Editing a nanobody against a Pasteurellaceae plasmid stabilization system protein

The nanobody covered a surface of this plasmid stabilization system protein where a strand near the N-terminus lies beside helices bearing aromatic and acidic side chains. The structures and binding outcomes described here all came from computation, and none was measured.

Target sequence: MVPEMPPKKYVVSPQAHTNLENIFLNVAFYTCSYQSSEKLFDELFGTFELLALFPTMGIKGNLNGTREFYKRGYRIVYEVQDEYVIILAVLHCKQNIHKE

Starting nanobody: QVQLQESGGGLVQAGGSLRLSCAASGHLFKYYTVGWFRQAPGKEREFVGAIGGGGGGTSYADSVKDRFTISRDNAKNTVYLEMNNLKPEDTAVYYCAATWSSLGKRLSDSDFLYWGQGTQVTVSS

Computed backbone of the complex, before any changes:
């Protein structure tokens, strides 16, 4: 049991960085709109900030020690550390994840 | 994939002011935390200050607090370092750097993914 402390920060792992770059390009290609990709990214980074504030709001993930949160059909895999949450991956769901 | 380019360095007299720019490529710049580092001859590279992405705040090393100001213009994909009341001790190569990590994390040079080429600032007495 850990008393809630000042808000944690978030760190984006190299894997998650690669995931996000690919997501940006794929959405821009699919929608023919960089603006659509930017809107999605505002929501994703806003979610990372929420996870830093509320690290346990995601559900426990498949791997030991990980948690998952879903936003706009993307699965955000993350881990809670002492001073930060680390965004481990951002993965495409098999369902329709873009309905713009 | 982001490329960073510093500009605005040069020679200035002690007490003077200088503004450095860090221009970036790409649509994702506004999400990066951008930091400024400097390295004087014979010394280790040191943190100067940073500005967070997504409306995050600023942080400064104690040695430059109240003299240096970091700002950003996301429409121009640019971060600025305004340096006032410059001292000979501020003489160094200044680097900008970027990372996806947010927002108030303790920042060392190993946290940054992308680096500019550096720009020389020389403060004469």
């Amino acid at each position: 049991m850990v008393p809630e402390m000042p808000p944690k920060k978030y760190v984006v792992s190299p894997q998650a960085h690669t995931n996000l770059e690919n997501i940006f390009l794929n959405v821009a290609f699919y929608t023919c709109s960089y603006q659509s990709s930017e809107k999605l990214f505002d929501e994703l980074f806003g979610t990372f900030e929420l996870l830093a504030l509320f690290p346990t709001m995601g559900i426990k993930g498949n791997l030991n020690g990980t948690r998952e949160f879903y936003k706009r059909g993307y699965r955000i895999v993350y881990e809670v550390q002492d001073e930060y949450v680390i965004i481990l991956a951002v993965l495409h769901c098999k369902q329709n994840i873009h309905k713009e | 994939q982001v490329q960073l380019q510093e500009s605005g360095g040069g020679l200035v007299q002690a007490g003077g002011s200088l503004r450095l720019s860090c221009a970036a490529s790409g649509h994702l710049f506004k999400y990066y935390t951008v930091g400024w580092f400097r390295q004087a001859p014979g010394k280790e590279r040191e943190f100067v200050g940073a500005i967070g992405g997504g409306g995050g705040g600023t942080s400064y090393a104690d040695s430059v607090k109240d003299r240096f100001t970091i700002s950003r213009d996301n429409a121009k994909n640019t971060v600025y370092l305004e340096m006032n009341n410059l001292k000979p001790e501020d003489t160094a190569v200044y680097y900008c750097a970027a990372t996806w990590s947010s927002l108030g994390k303790r920042l060392s040079d190993s946290d940054f993914l992308y680096w500019g080429q550096g720009t020389q600032v020389t403060v004469s007495s």

Residues are numbered sequentially along each chain, not by an antibody scheme. At the start, the binder's CDR1 loop lay against the target's helical residues F24, Y34, E38, F41, D42 and F45, while CDR3 reached from strand residues Y10, V11 and V12 to H17, E21 and F45. Every edit was in the binder. Each mutant was built on and compared with the template, meaning the best design up to that point.

Mutant 1. G53W/S101T was predicted to strengthen binding. In CDR2, G53 had made no stable contact, whereas tryptophan spread across the target's D42, F45, G46 and E49 and hydrogen-bonded to E49. A glycine such as G46 leaves room on a helix for a broad ring, which may explain the fit. In CDR3, position 101 shifted from the target's V11 to K9, and in CDR1, Y31 lost its hydrogen bond to the target's D42 backbone. The edits were not tested separately, and both entered the template.

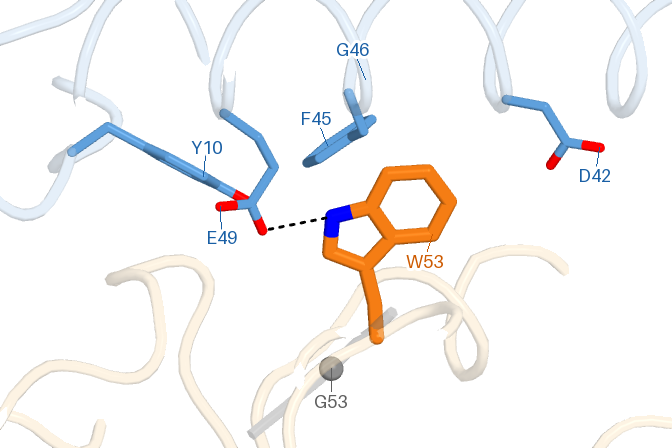
G53W with the target's Y10, D42, F45, G46 and E49, showing the old side chain in gray, the new one in orange and target residues in blue. Throughout, dashed lines are the polar contacts of just the one model drawn; only those that persist from model to model count as bonds in the text.

Mutant 2. Y31F was predicted to weaken binding. The binder's tyrosine had rested against the target's F41, D42 and F45 while hydrogen-bonding to D42 and the backbone of E38. Phenylalanine preserved the packing but, lacking a hydroxyl, lost the hydrogen bonds. New contacts elsewhere did not compensate, suggesting that this site needed a polar tip as well as a ring.

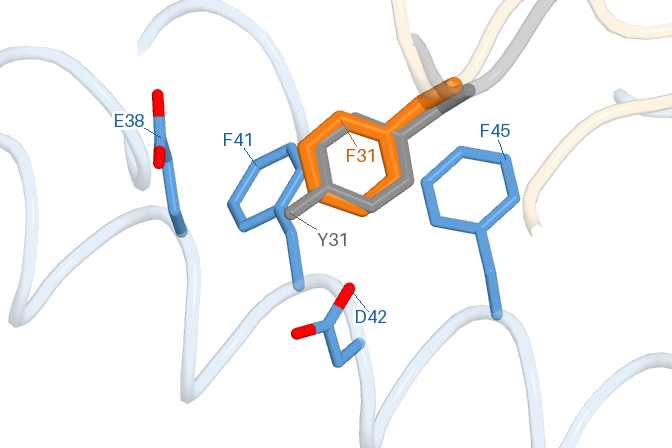
Y31F beside the target's E38, F41, D42 and F45.

Mutant 3. K30Y/Y31I brought a large predicted loss. In CDR1, K30 had formed a salt bridge with the target's D42. Tyrosine there hydrogen-bonded to D42 and the E38 backbone, much as Y31 had, while I31 reached only the target's F41 and F45. Moving the tyrosine one place along apparently could not replace the original pairing of positive charge and ring.

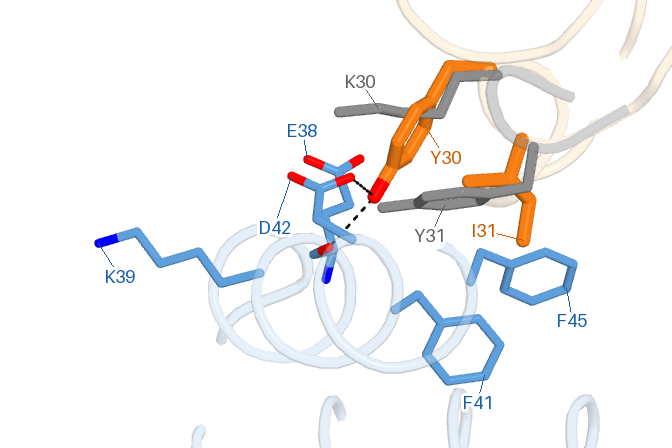
K30Y and Y31I with the target's E38, K39, F41, D42 and F45.

Mutant 4. K30R/Y31D/Y114R badly underperformed in silico. The complex could not be modelled reliably, so the new contacts were unknown. Arginine preserved the charge at binder position 30, and Y114 in CDR3 had only grazed the target's H17. Aspartate at 31 was a plausible culprit, replacing a ring with a negative charge near the target's E38 and D42, but its effect was not isolated.

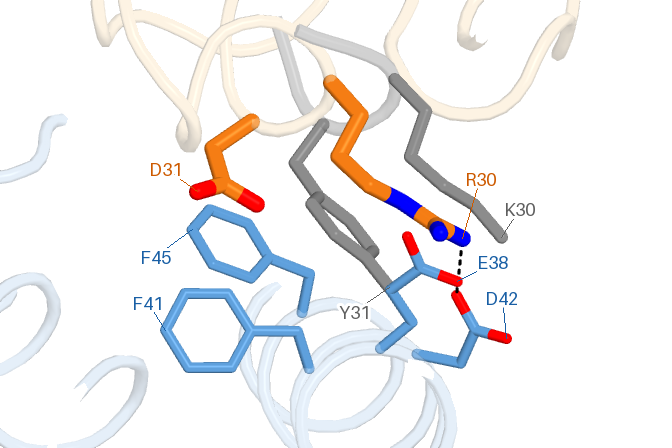
K30R and Y31D near the target's E38, F41, D42 and F45.

Mutant 5. Y31L/Y114F was predicted to diminish binding. Leucine kept hydrophobic contact with the target's F41 and F45 but gave up the tyrosine's hold on E38 and D42. The binder's F114 sat more fully against the target's H17. The loss probably came from position 31, in line with Y31F.

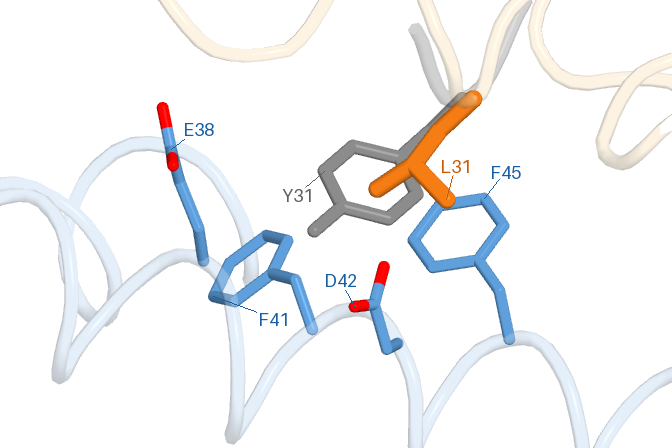
Y31L with the target's E38, F41, D42 and F45.

Mutant 6. For W53G/W100F, the result was a predicted loss. In CDR3, phenylalanine touched the same target residues as W100 had: V12, H17, L20 and F45. Restoring glycine at 53, however, removed that position's contacts along the helix from D42 to E49. The missing CDR2 ring was the likelier cause, although the edits came together.

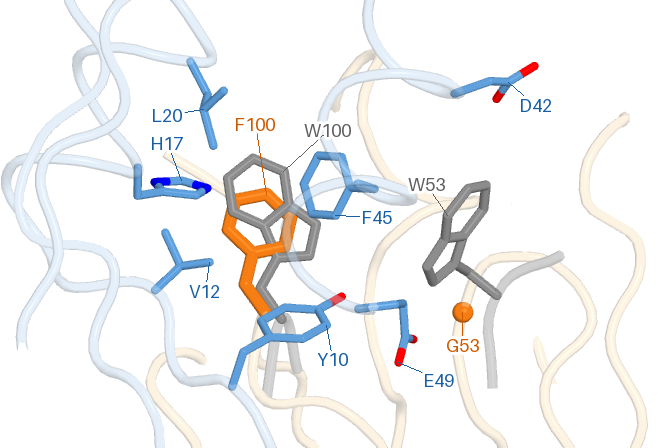
W53G and W100F among the target's Y10, V12, H17, L20, D42, F45 and E49.

Mutant 7. Y31I/W53K underperformed the template in silico. Lysine formed a salt bridge with the target's E49 but left D42, F45 and G46, which tryptophan had covered. Isoleucine again met the target's F41 and F45 without hydrogen bonding. A complementary charge seemed insufficient to offset losing both aromatic side chains.

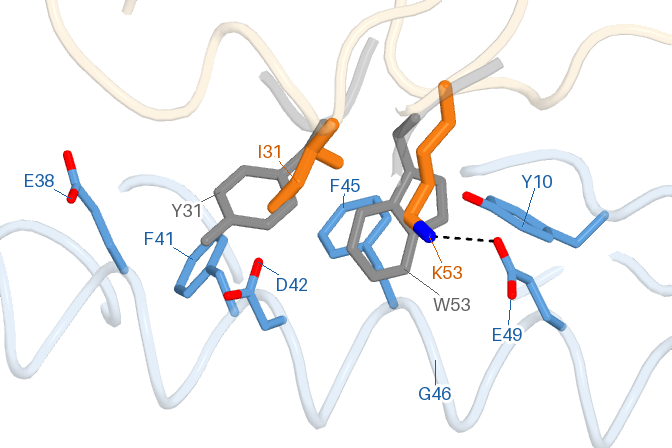
Y31I and W53K with the target's Y10, E38, F41, D42, F45, G46 and E49.

Mutant 8. S102V was predicted to weaken binding. This CDR3 serine had hydrogen-bonded to the backbone of the target's Y10 through both its side chain and its main chain. Valine stayed against Y10 but lost that bonding. It has no hydroxyl, and its branched shape may also have kept the two backbones apart.

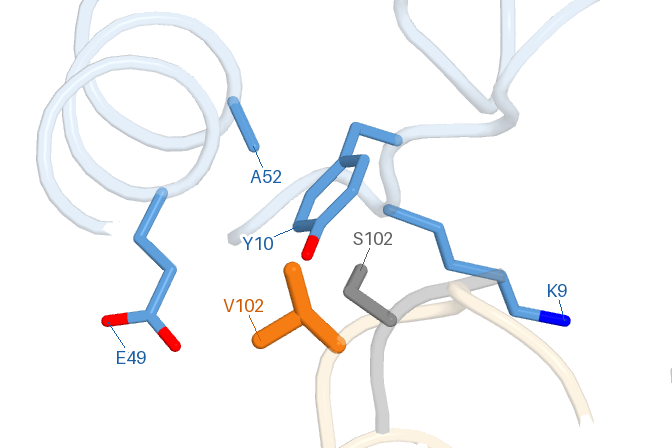
S102V beside the target's K9, Y10, E49 and A52.

Mutant 9. Y31N/Y32H/W53H was predicted to diminish binding sharply. Asparagine still hydrogen-bonded to the target's D42 and touched F45, but no longer reached E38 or F41. The binder's H53 bonded to the target's Y10 and E49 while leaving D42, F45 and G46 uncovered. In CDR1, H32 lost the tyrosine's faint contact with the target's H17. Smaller polar side chains thus supplied hydrogen bonds but probably buried too little surface.

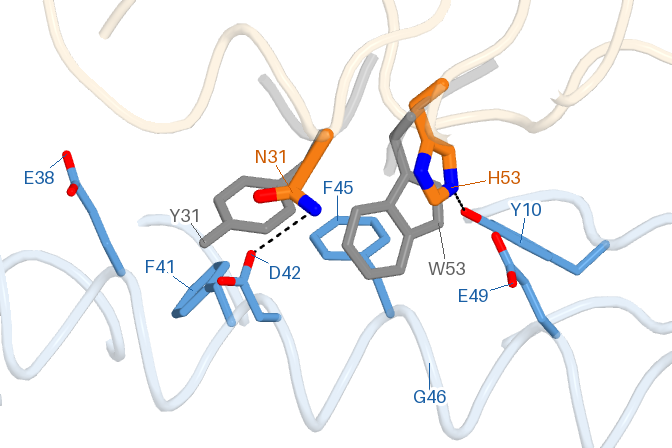
Y31N and W53H with the target's Y10, E38, F41, D42, F45, G46 and E49.

Mutant 10. W100Q left predicted binding essentially unchanged. Glutamine retained contact with the target's H17 but withdrew from the hydrophobic V12, L20 and F45. The contacts did not explain this tolerance, though the result suggested that the tryptophan offered little net benefit. The template kept W100.

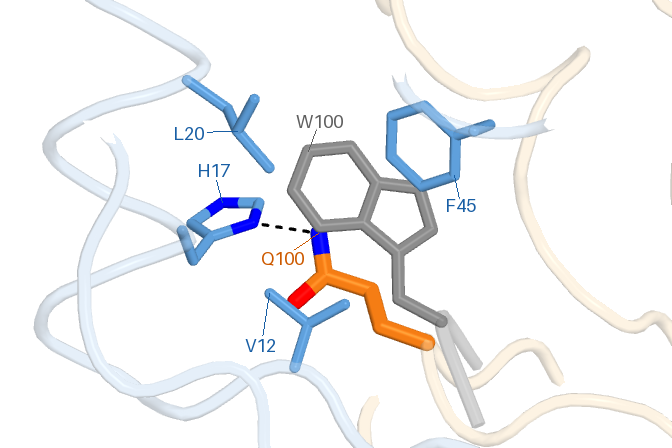
W100Q near the target's V12, H17, L20 and F45.

Mutant 11. L28F/R106Y performed about as well as the template in silico. In CDR1, phenylalanine met the same target residues as leucine: E21, F24 and F41. In CDR3, Y106 merely brushed the target's K9, where arginine had made no stable contact. Extra aromatic bulk appeared to add little, and neither edit was retained.

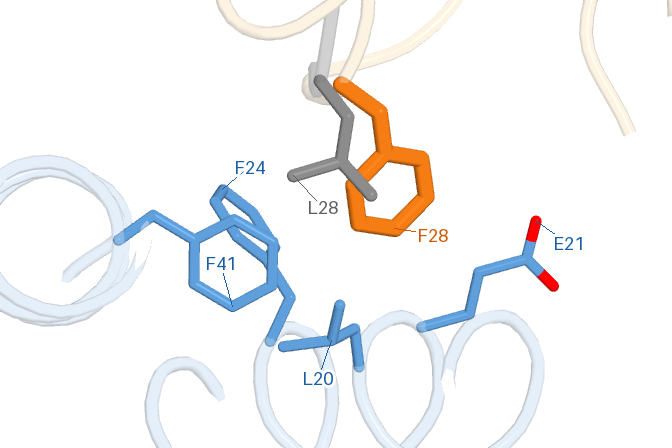
L28F with the target's L20, E21, F24 and F41.

Mutant 12. W100L was predicted to boost binding. Leucine kept contact with the target's V12, H17 and F45 and released L20, which the binder's L28 now reached. A compact hydrophobic side chain may have fitted more easily than tryptophan while preserving the nonpolar contacts that glutamine had lost. W100L joined G53W/S101T in the template.

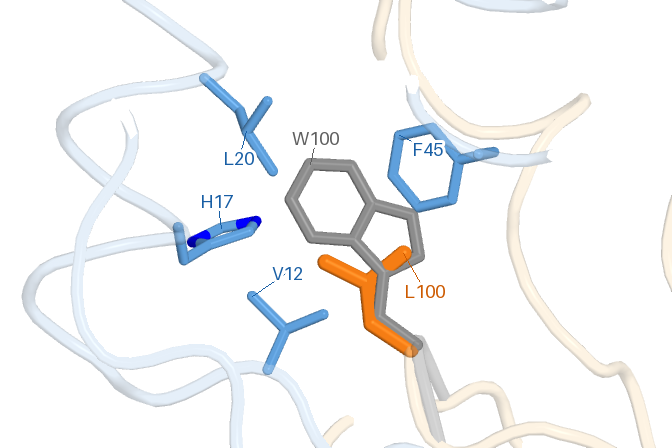
W100L among the target's V12, H17, L20 and F45.

Mutant 13. G104E produced no appreciable predicted change. The CDR3 glycine had scarcely reached the target's K9, whereas glutamate lay against it and formed a salt bridge. Meanwhile, the binder's neighboring K105 lost its salt bridge to the target's E83. One ion pair may simply have replaced another, and the template stayed as it was.

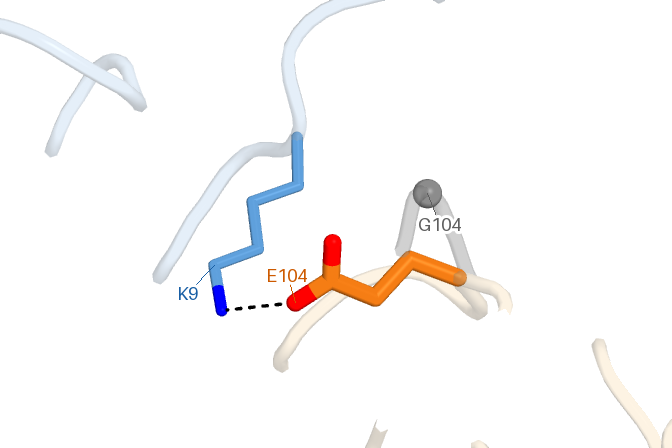
G104E beside the target's K9.

Mutant 14. With Y31L/T101H/D111Y came a large predicted loss. No dependable binding arrangement emerged, leaving the new contacts unknown. The edits removed the Y31 hydroxyl and enlarged two CDR3 residues near the target's K9, one of which also lost its negative charge. Both ends of the interface may have been disturbed.

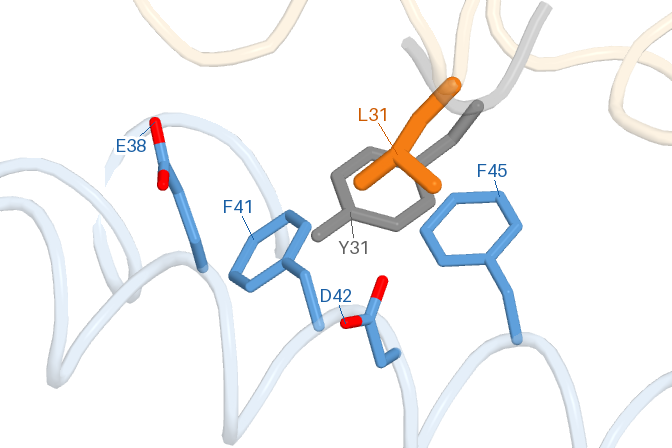
Y31L near the target's E38, F41, D42 and F45.

Mutant 15. Y31E was predicted to weaken binding greatly. Glutamate still touched the target's F41 and F45, but lost the tyrosine's hydrogen bonds and placed a negative charge close to D42. The binder's L28, W53 and T101 also shed contacts. Repulsion, added to the loss of the ring, plausibly made this edit costlier than Y31F.

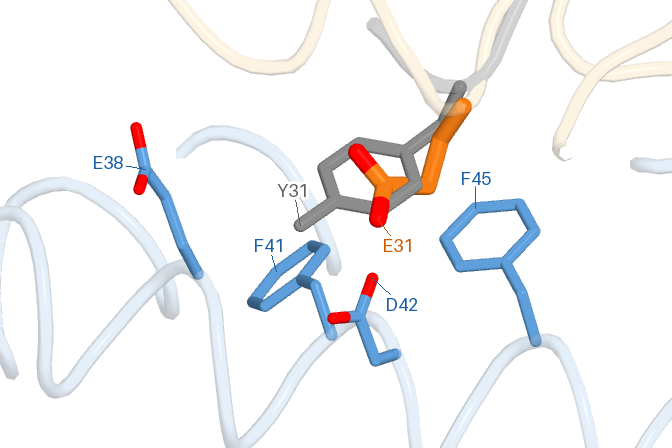
Y31E with the target's E38, F41, D42 and F45.

Mutant 16. T99D/G104E/L113A outperformed the template in silico. CDR3 positions 99 and 113 had no stable target contact before or after. E104 lay against the target's K9 without a salt bridge, and the binder's K105 again lost its pairing with E83. Along the target's strand, the binder's L100 gained a backbone hydrogen bond with V12, T101 left K9 to bond with the Y10 backbone, and S102 picked up K9. Since G104E alone had been neutral, the other edits may have helped indirectly by reshaping the loop. All three entered the template.

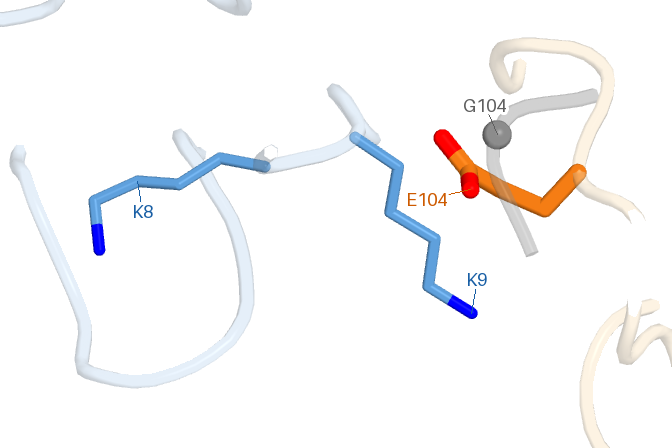
G104E with the target's K8 and K9.

Mutant 17. W53Y was predicted to diminish binding. Tyrosine touched the target's F45 and hydrogen-bonded to the D42 backbone, but lost the tryptophan's contacts with G46 and E49. This single edit supported a specific role for tryptophan, whose fused rings probably spanned the helix better while presenting an NH group to E49.

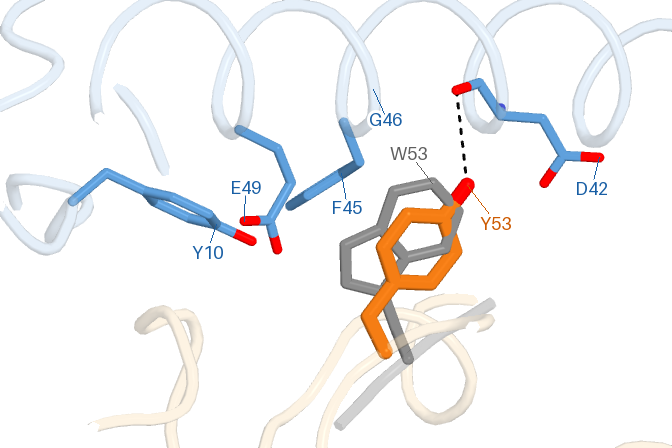
W53Y beside the target's Y10, D42, F45, G46 and E49.

Mutant 18. L28Y/Y32A/S102W fell far below the template in silico. The modelled complex was too uncertain to assign contacts. In the template, L28 had nestled among the target's L20, E21, F24 and F41, Y32 had hydrogen-bonded to H17, and S102 had bonded to the Y10 backbone. Losing those polar groups or crowding the strand could have contributed, but no single edit could be blamed.

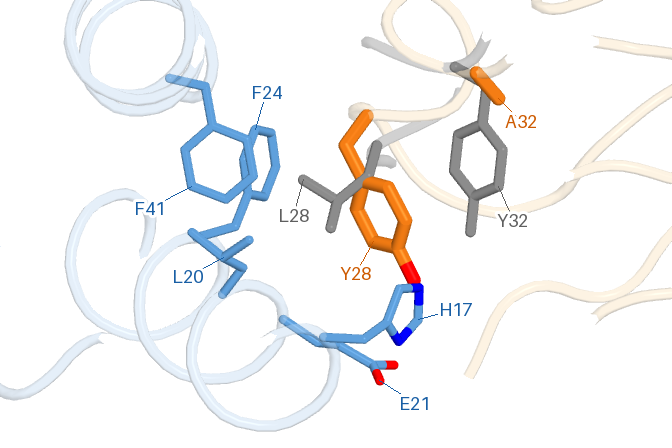
L28Y and Y32A near the target's H17, L20, E21, F24 and F41.

The best design overall was mutant 16, carrying G53W/T99D/W100L/S101T/G104E/L113A relative to the start. Its interface was modelled with confidence, and it was predicted to bind far better than the starting nanobody.

Final nanobody: QVQLQESGGGLVQAGGSLRLSCAASGHLFKYYTVGWFRQAPGKEREFVGAIGWGGGGTSYADSVKDRFTISRDNAKNTVYLEMNNLKPEDTAVYYCAADLTSLEKRLSDSDFAYWGQGTQVTVSS

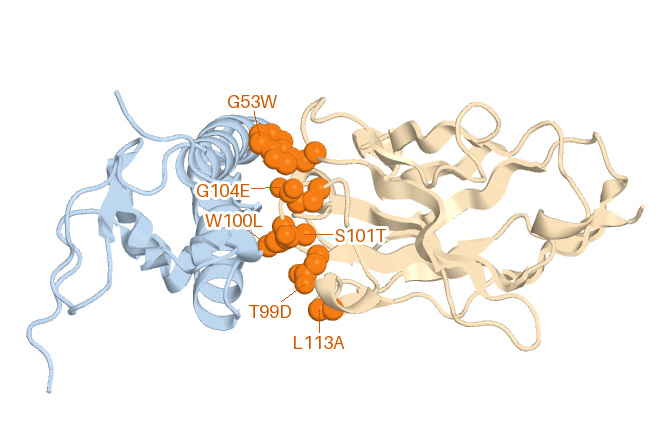
The final complex, with the target in pale blue, the binder in pale orange and side chains that differ from the start as orange spheres.

On the target's helix running from E38 to E49, the predictions favored large aromatic side chains that also donate hydrogen bonds: tyrosine at binder position 31 and tryptophan at 53. The binder's K30 paired with the target's D42 beside them, although it was never edited alone. Toward the target's L20, F24 and F41, the binder's L28 supplied hydrophobic contact, with no evident advantage from phenylalanine. At binder position 100, facing the target's V12, H17 and F45, leucine was preferred to tryptophan.

Along the target's strand, the predictions favored a CDR3 that hydrogen-bonded to the backbone of Y10 and V12, with a small hydroxyl-bearing residue at 102. The binder's D111 and E104 met the target's K9 in the final model, but adding a salt bridge there had not been enough by itself. The changes to avoid, by these predictions, were a negative charge at binder position 31, loss of that position's hydroxyl or ring, a smaller side chain at 53, and a hydrophobic replacement for S102.